The starting design was a 112-residue nanobody modelled against an MPN domain-containing protein from an Acidobacteriota bacterium. All structures and outcomes described here are computational predictions, and none has been checked by experiment.

Target sequence: MLPRYGARPVEQFGTVLLDTKHRVLKTAILSVGTRDASLVHPREAFREAAGGGAAAVVLFHNHHSGDSTPSAEDLMLTARLVEAGRVMGIDVVDHLVLADARYCSFKEMGRL

Starting nanobody: EVQLVESGGGLVQAGGSLRLSCVASGIDLENRILAWYRQPPGNERDWVATIMGDVTHYADSVKGRFTVSRDNAKNTLYLQMNSLEPEDTATYYCWDYQNNIWGQGTLVTVSS

Folding the sequences together gives this model.
Amino acid sequence: MLPRYGARPVEQFGTVLLDTKHRVLKTAILSVGTRDASLVHPREAFREAAGGGAAAVVLFHNHHSGDSTPSAEDLMLTARLVEAGRVMGIDVVDHLVLADARYCSFKEMGRL
Amino acid sequence: EVQLVESGGGLVQAGGSLRLSCVASGIDLENRILAWYRQPPGNERDWVATIMGDVTHYADSVKGRFTVSRDNAKNTLYLQMNSLEPEDTATYYCWDYQNNIWGQGTLVTVSS
Repeated sequence: MLPRYGARPVEQFGTVLLDTKHRVLKTAILSVGTRDASLVHPREAFREAAGGGAAAVVLFHNHHSGDSTPSAEDLMLTARLVEAGRVMGIDVVDHLVLADARYCSFKEMGRL
Repeated sequence: EVQLVESGGGLVQAGGSLRLSCVASGIDLENRILAWYRQPPGNERDWVATIMGDVTHYADSVKGRFTVSRDNAKNTLYLQMNSLEPEDTATYYCWDYQNNIWGQGTLVTVSS
């Protein structure tokens, strides 16, 4: 079966790099993907933060379904990145899910 | 000590334009994750747009019509709203993510 193509929505994932006072140093868009291929490797997610001396990051991505509720894939990705951040000494302080009419913070939901 | 004050709302005909302003005091907006939200009458507050460093994101309902920007010299966040529709009627709020501070809101009414 041929996959759907054309104007399919594409999720963007990125990091907001923060200093020790949680001021924004830089924002990096890391990748785009479909729902069935939107995996972000910790090496890629933290490359800018580690090289730039960031103390913390806020993760973000847009959610094409119009539903800002985190997917199972979002939860798994976030947990993996939080673990990687602990090892690297770079705190993941939040993950922001951006959707059509909604904005969801993992921290505000108690997921982080 | 941190305050955000929105202005620029008013009554406008469908198809018209408005520019909202959010002036900050007590913080420097350059280093912030900032957003615009709106609360339609009788409804919950909805996300409209976010600016994180140089990167902007928009709810699909406003993409292509609204533009968020920041003037660091004036310490002001803007929301340029074009091609307004009656569904855009709401009280618009600016938000500083890091301090979790909201402005008081500015009312936009779009008449058909």

Residues are numbered sequentially along each chain, without an antibody numbering scheme. The nanobody lay across a largely hydrophobic group of target strands and the loops beside them. In CDR1, Asn31 met the target's Arg23 and Val24, while Ile33 rested on its Val16 and Val58. CDR2 used Met52, Val55 and His57 to cover the target's Val16, Thr27, Ile29, Phe60 and Leu98. In CDR3, Trp95, Tyr97 and Gln98 reached the target's Tyr103, Asp94 and His22, respectively. The framework also took part, with Tyr37, Trp47 and Asp60 along the target segment from Leu98 to Tyr103. Each mutant carried one edit to the nanobody and was compared with the baseline, the best design up to that point.

The first mutant was Tyr97→Asn in CDR3. The tyrosine had hydrogen-bonded to the target's Asp94 and lain against both that residue and Leu96. Predicted affinity decreased sharply, and no reliable binding arrangement emerged. Asparagine can donate a hydrogen bond, but it was probably too short to reach the aspartate and offered little surface to the leucine.

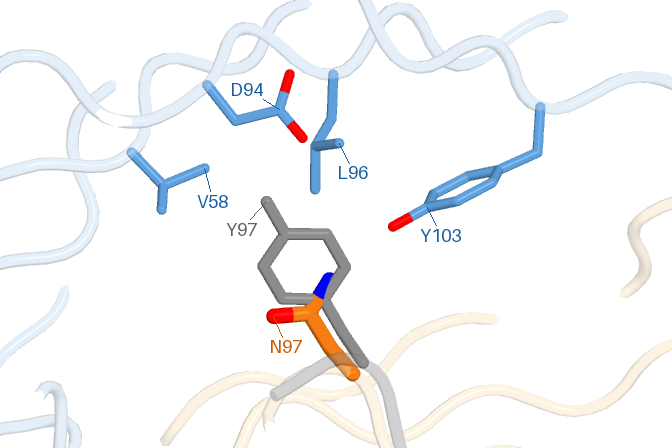
Tyr97→Asn overlaid on the baseline pose near target Val58, Asp94, Leu96 and Tyr103, with the old side chain gray, the new one orange and target residues blue. Each close-up shows one of several predicted models, with close polar atoms joined by dashes; a bond that most other predictions lack is treated as absent in the text.

In CDR2, Val55→Leu lengthened a side chain that sat against the target's Thr27 and Ile29. This edit was expected to hurt badly, and the mutant could not be placed with confidence. Both residues are hydrophobic, so shape was the likelier cause: leucine is larger and branches one carbon farther from the backbone.

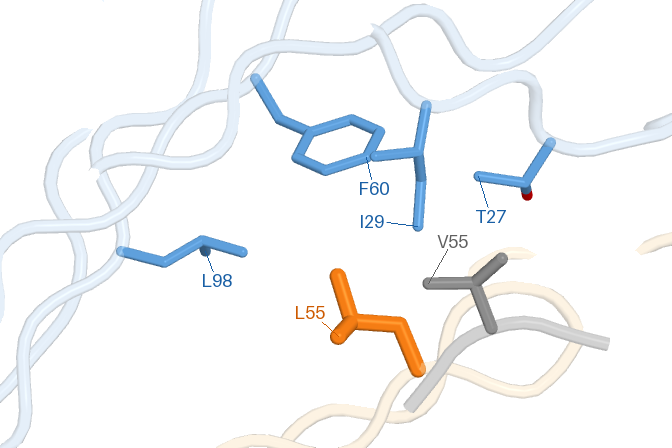
Val55→Leu with target Thr27, Ile29, Phe60 and Leu98.

Trp95→Ile replaced the CDR3 ring system that rested on the target's Tyr103. A large decrease in predicted affinity followed, with no dependable model of the complex. A compact aliphatic side chain presumably could not supply the broad, flat surface that tryptophan presented to the tyrosine.

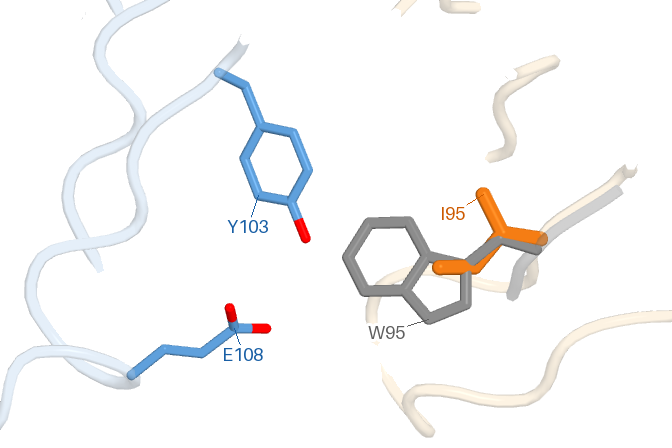
Trp95→Ile with target Tyr103 and Glu108.

Tyr97→Met put a flexible, nonpolar chain in place of the tyrosine that touched the target's Leu96 and bonded to its Asp94. Predicted affinity fell steeply, and the binding geometry was left uncertain. Taken with the asparagine mutant, this suggested that neither polarity nor hydrophobicity alone was enough. Tyrosine offers both, holding a hydroxyl at the end of a rigid ring.

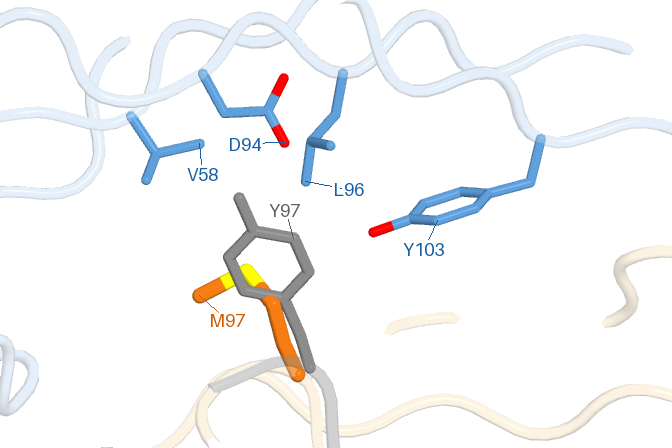
Tyr97→Met overlaid on the baseline pose near target Val58, Asp94, Leu96 and Tyr103.

The next edit, Asn31→Phe, lay in CDR1, where the asparagine touched the target's Arg23 and formed a main-chain hydrogen bond with Val24. Predicted affinity increased, and this mutant became the baseline. Phenylalanine kept both interactions, so the gain probably came from a better contact with the same partner. An aromatic ring can lie along an arginine's aliphatic stem and attract its positive charge through a cation–π interaction.

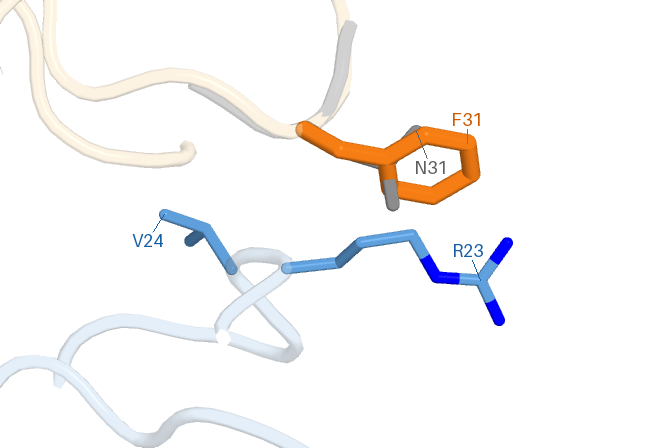
Asn31→Phe with target Arg23 and Val24.

Gly53→Ile added a side chain at a CDR2 position that had only grazed the target's Val24 and Thr27. The edit was expected to hurt severely, and it yielded no trustworthy pose. Glycine permits backbone angles that are unfavorable for other residues, especially β-branched ones such as isoleucine, so the loop may have been strained or crowded.

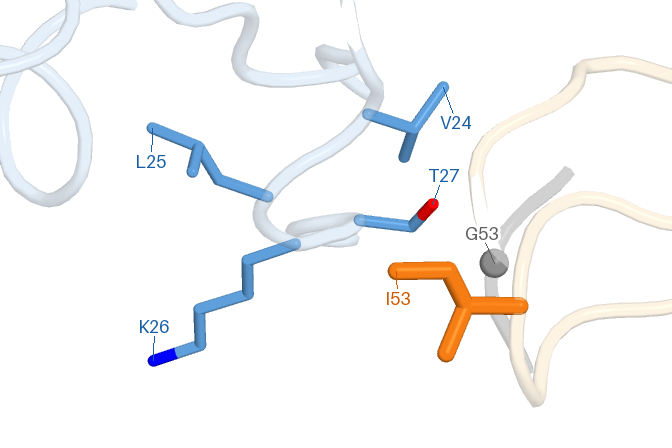
Gly53→Ile with target Val24, Leu25, Lys26 and Thr27.

Gly53→Phe placed an aromatic ring at the same lightly engaged position. Predicted affinity decreased, though less than with isoleucine. The ring did settle against the target's Val24, Leu25 and Lys26, but the added contact evidently did not repay the cost of losing glycine. Both mutants were consistent with a turn that needed flexibility or had little spare room.

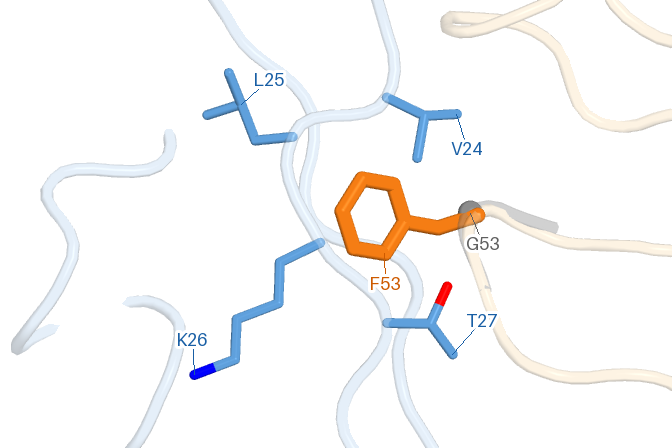
Gly53→Phe with target Val24, Leu25, Lys26 and Thr27.

Phe31→Tyr added a hydroxyl to the CDR1 ring lying against the target's Arg23. Predicted affinity was essentially unchanged, and the baseline retained phenylalanine. Tyrosine preserved the arginine contact and the main-chain bond to target Val24, which suggested that the ring was the useful feature and the hydroxyl contributed little.

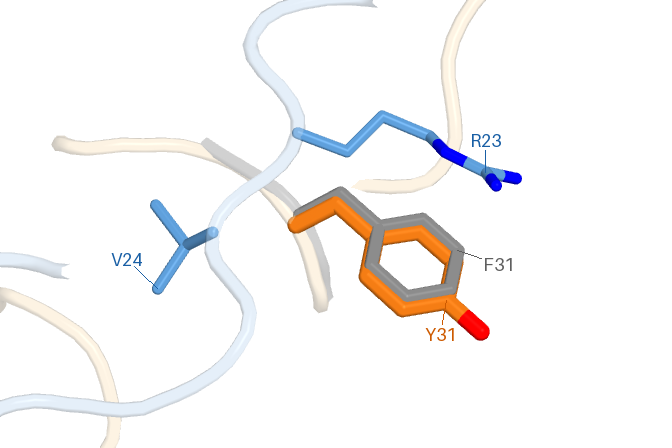
Phe31→Tyr with target Arg23 and Val24.

At the end of CDR2, Ala59→Leu enlarged a residue that, in the current baseline, only brushed the target's Asp100 and Ala101. The edit was expected neither to help nor to hurt, and it was not kept. Leucine made the same marginal contacts, probably because this exposed target loop offered no hydrophobic recess to fill.

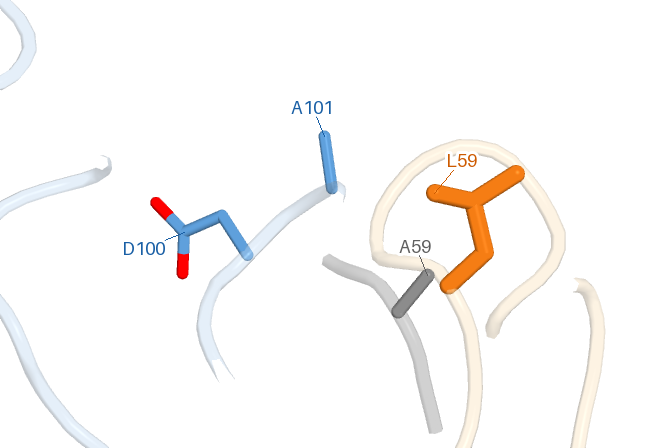
Ala59→Leu with target Asp100 and Ala101.

His57→Thr shortened a CDR2 residue that hydrogen-bonded to the target's Gln12 and leaned on its Phe60 and Leu98. Predicted affinity stayed about level, so the baseline stood. Threonine only skimmed those target residues. In addition, the nanobody's Trp47 lost contact with target Arg102 and Tyr103, and its Asp60 drew away from target Asp100. The contacts did not explain why these losses cost so little, but the histidine appeared to be dispensable.

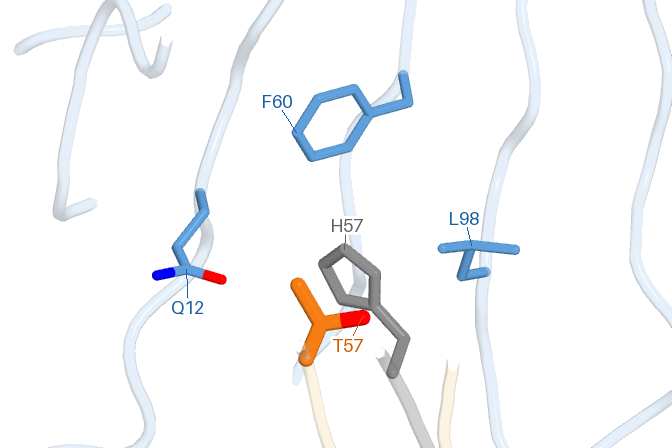
His57→Thr with target Gln12, Phe60 and Leu98.

In CDR3, Gln98→Ile exchanged an amide that hydrogen-bonded to the backbone of the target's His22 for a branched hydrocarbon. Predicted affinity dropped greatly, and the complex could no longer be modelled convincingly. Isoleucine has no side-chain donor or acceptor, so a loss of polar anchoring was a plausible cause, although its branching may also have disturbed the loop.

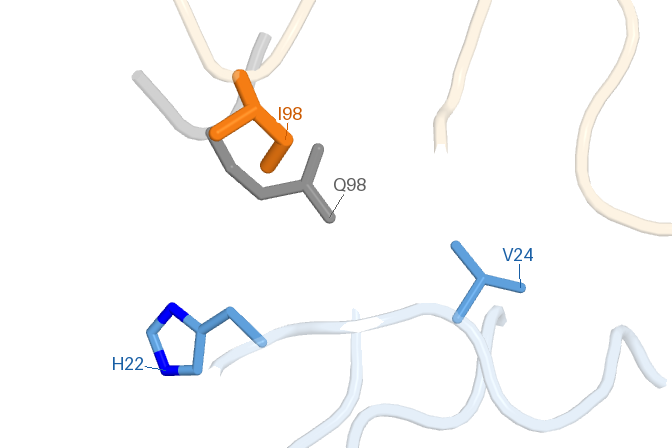
Gln98→Ile with target His22 and Val24.

Val55→Leu was then made in the baseline containing Phe31, where the valine still contacted the target's Thr27 and Ile29. The edit was expected to hurt, though less severely than before. Leucine kept both neighbors and also reached target Phe60. Elsewhere, the nanobody's Asp60 gained a main-chain bond to target Asp100, while Trp47 lost its bond to target Ala101. The longer side chain may have nudged the nanobody out of its preferred seating.

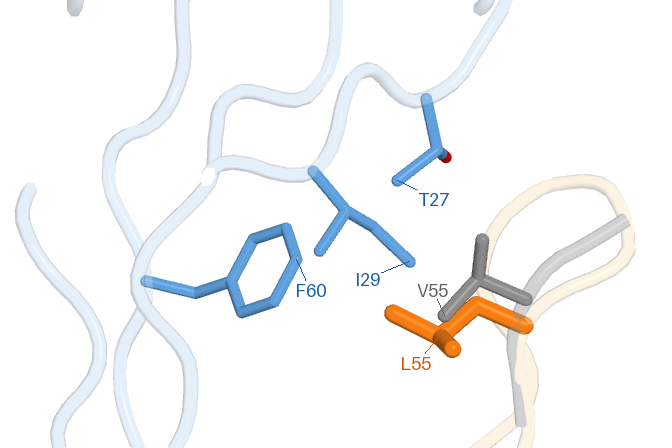
Val55→Leu with target Thr27, Ile29 and Phe60.

His57→Met returned to the histidine that bonded to the target's Gln12 and bordered its Phe60 and Leu98. This edit was expected to help, and it was carried into the baseline. Methionine gave up the hydrogen bond, kept the hydrophobic contacts and extended to target Asn62. The framework shifted too: Trp47 switched its main-chain bond from target Ala101 to Asp100 and left Tyr103, while Asp60 moved off target Asp100. Since threonine had also lost the Gln12 bond without a predicted gain, the benefit probably came from a long, pliable chain fitting the nonpolar patch.

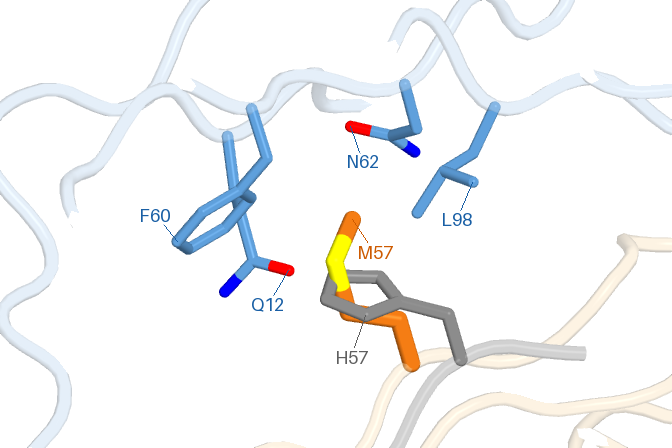
His57→Met with target Gln12, Phe60, Asn62 and Leu98.

Val55→Ile kept the β-branch of the valine facing the target's Thr27 and Ile29 but added one carbon. The result was a decrease in predicted affinity. Isoleucine touched the same residues, while the nanobody's Trp47 lost its main-chain bond to target Asp100. As with leucine, the extra volume seemed to be more than the site could comfortably accept.

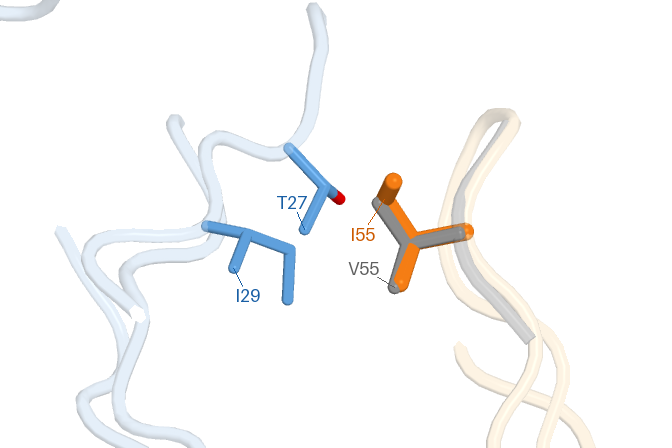
Val55→Ile with target Thr27 and Ile29.

Arg32→Tyr altered a CDR1 residue that made only glancing contact with the target's Val24. Predicted affinity increased, and the mutant became the new baseline. The tyrosine itself merely grazed target Arg23 and Val24, and the clearer changes were in the framework. Asp46 gained a salt bridge to target Arg102 and a contact with Ala101. Trp47 moved its main-chain bond from target Asp100 back to Ala101 and lost contact with Ala99. Removing a positive charge near the target's Arg23 may have eased repulsion, or the nanobody may have settled better as a whole; the local contacts left the cause open.

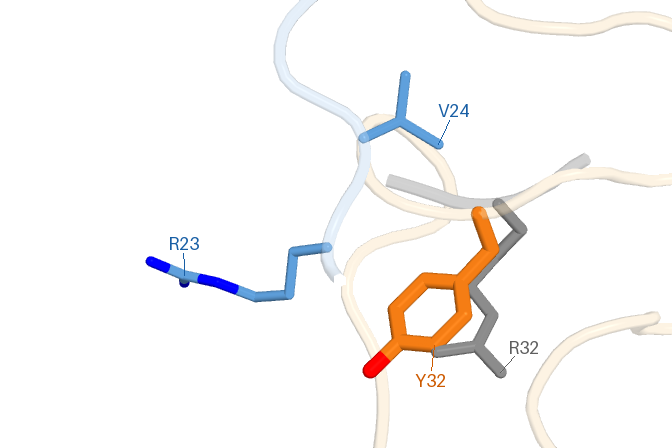
Arg32→Tyr with target Arg23 and Val24.

With Tyr32 and Met57 now present, Val55→Leu again replaced the valine beside the target's Thr27 and Ile29. Predicted affinity went down. Leucine reached target Phe60 as it had earlier, and the nanobody's Ala59 gained contact with target Asp100. A similar penalty in a different background pointed to a poor local fit, despite the larger contact surface.

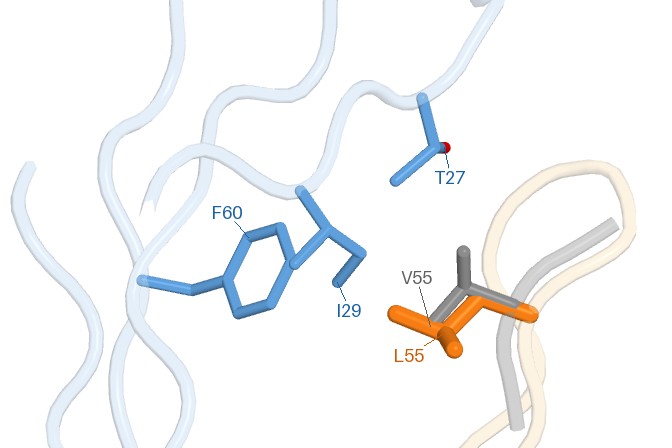
Val55→Leu with target Thr27, Ile29 and Phe60.

Ile33→Arg introduced a long, charged side chain where CDR1 rested on the target's Val16. This edit was expected to hurt greatly, and no credible docked arrangement was obtained. Burying a guanidinium group against a hydrophobic strand would carry a heavy desolvation cost, and the added length may also have been hard to accommodate.

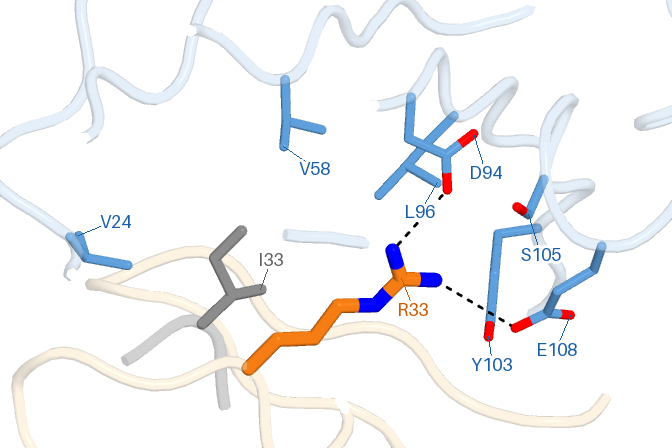
Ile33→Arg with target Val24, Val58, Asp94, Leu96, Tyr103, Ser105 and Glu108.

Val55→Thr preserved the size and branching of the residue contacting the target's Thr27 and Ile29, but swapped a methyl for a hydroxyl. Predicted affinity decreased. Threonine held on to Thr27 and lost Ile29. In the framework, Asp46 lost its salt bridge to target Arg102, and Trp47 parted from target Asp100. Together with the leucine and isoleucine mutants, this implied that the site favored both valine's size and its nonpolar character.

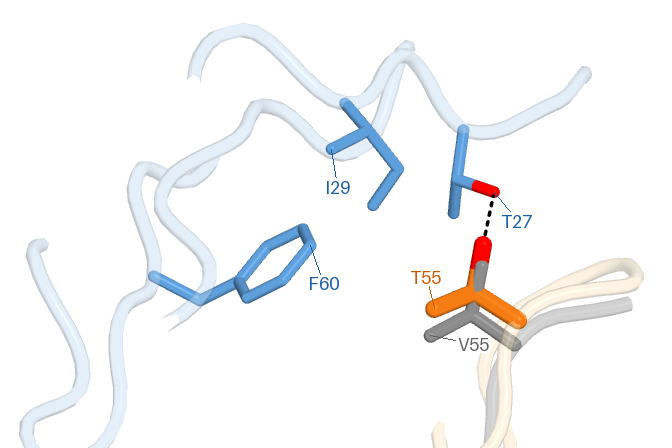
Val55→Thr with target Thr27, Ile29 and Phe60.

Tyr97→Asn was repeated in the current baseline, whose tyrosine still bonded to the target's Asp94 and covered Leu96. The predicted loss of affinity was large. This time a pose was available, and it showed asparagine in only faint contact with target Asp94, Leu96 and Tyr103, without the hydrogen bond. The nanobody's Ile33 and Ala59 gained contacts with target Val58 and Asp100, respectively, while Trp47 lost contact with Asp100. The model supported the earlier inference that asparagine lacked the necessary reach.

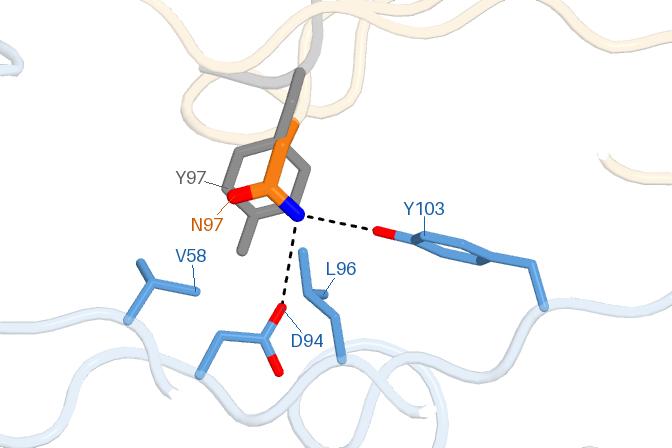
Tyr97→Asn with target Val58, Asp94, Leu96 and Tyr103.

The best design overall combined Asn31→Phe, Arg32→Tyr and His57→Met. Its predicted affinity was much higher than that of the starting design, although the interface was modelled with only moderate confidence.

Final nanobody: EVQLVESGGGLVQAGGSLRLSCVASGIDLEFYILAWYRQPPGNERDWVATIMGDVTMYADSVKGRFTVSRDNAKNTLYLQMNSLEPEDTATYYCWDYQNNIWGQGTLVTVSS

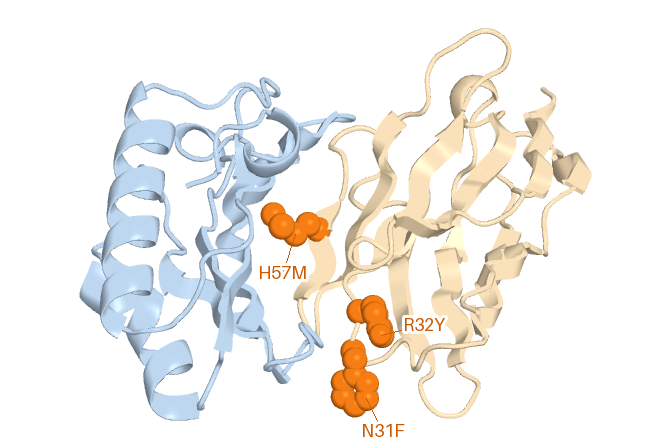
The final complex, with the target pale blue, the nanobody pale orange and the side chains that differ from the start shown as orange spheres.

The predictions favored a binder that covered the target's strands with closely fitted nonpolar side chains. These were Ile33 on target Val16, Val55 on Thr27 and Ile29, and Met57 on Phe60 and Leu98, alongside the unedited Met52. Aromatic residues were favored around this core: phenylalanine or tyrosine at position 31 against target Arg23, tyrosine over arginine at 32, and Trp95 against target Tyr103. Tyr97 and Gln98 supplied hydrogen bonds to the target's Asp94 and His22 backbone. In the framework, Tyr37 and Trp47 added aromatic contact, and Glu44 and Asp46 formed salt bridges with target Arg102, although no edit probed these residues or the like-charge pairing of Asp60 with target Asp100.

The predictions disfavored a charged residue at nanobody position 33, bulk at Gly53, a larger or more polar residue at 55, and loss of the rings at 95 and 97 or the amide at 98. Position 59 tolerated a larger side chain without benefit. Across these mutants, suitable size and polarity mattered more to predicted affinity than simply touching more of the target.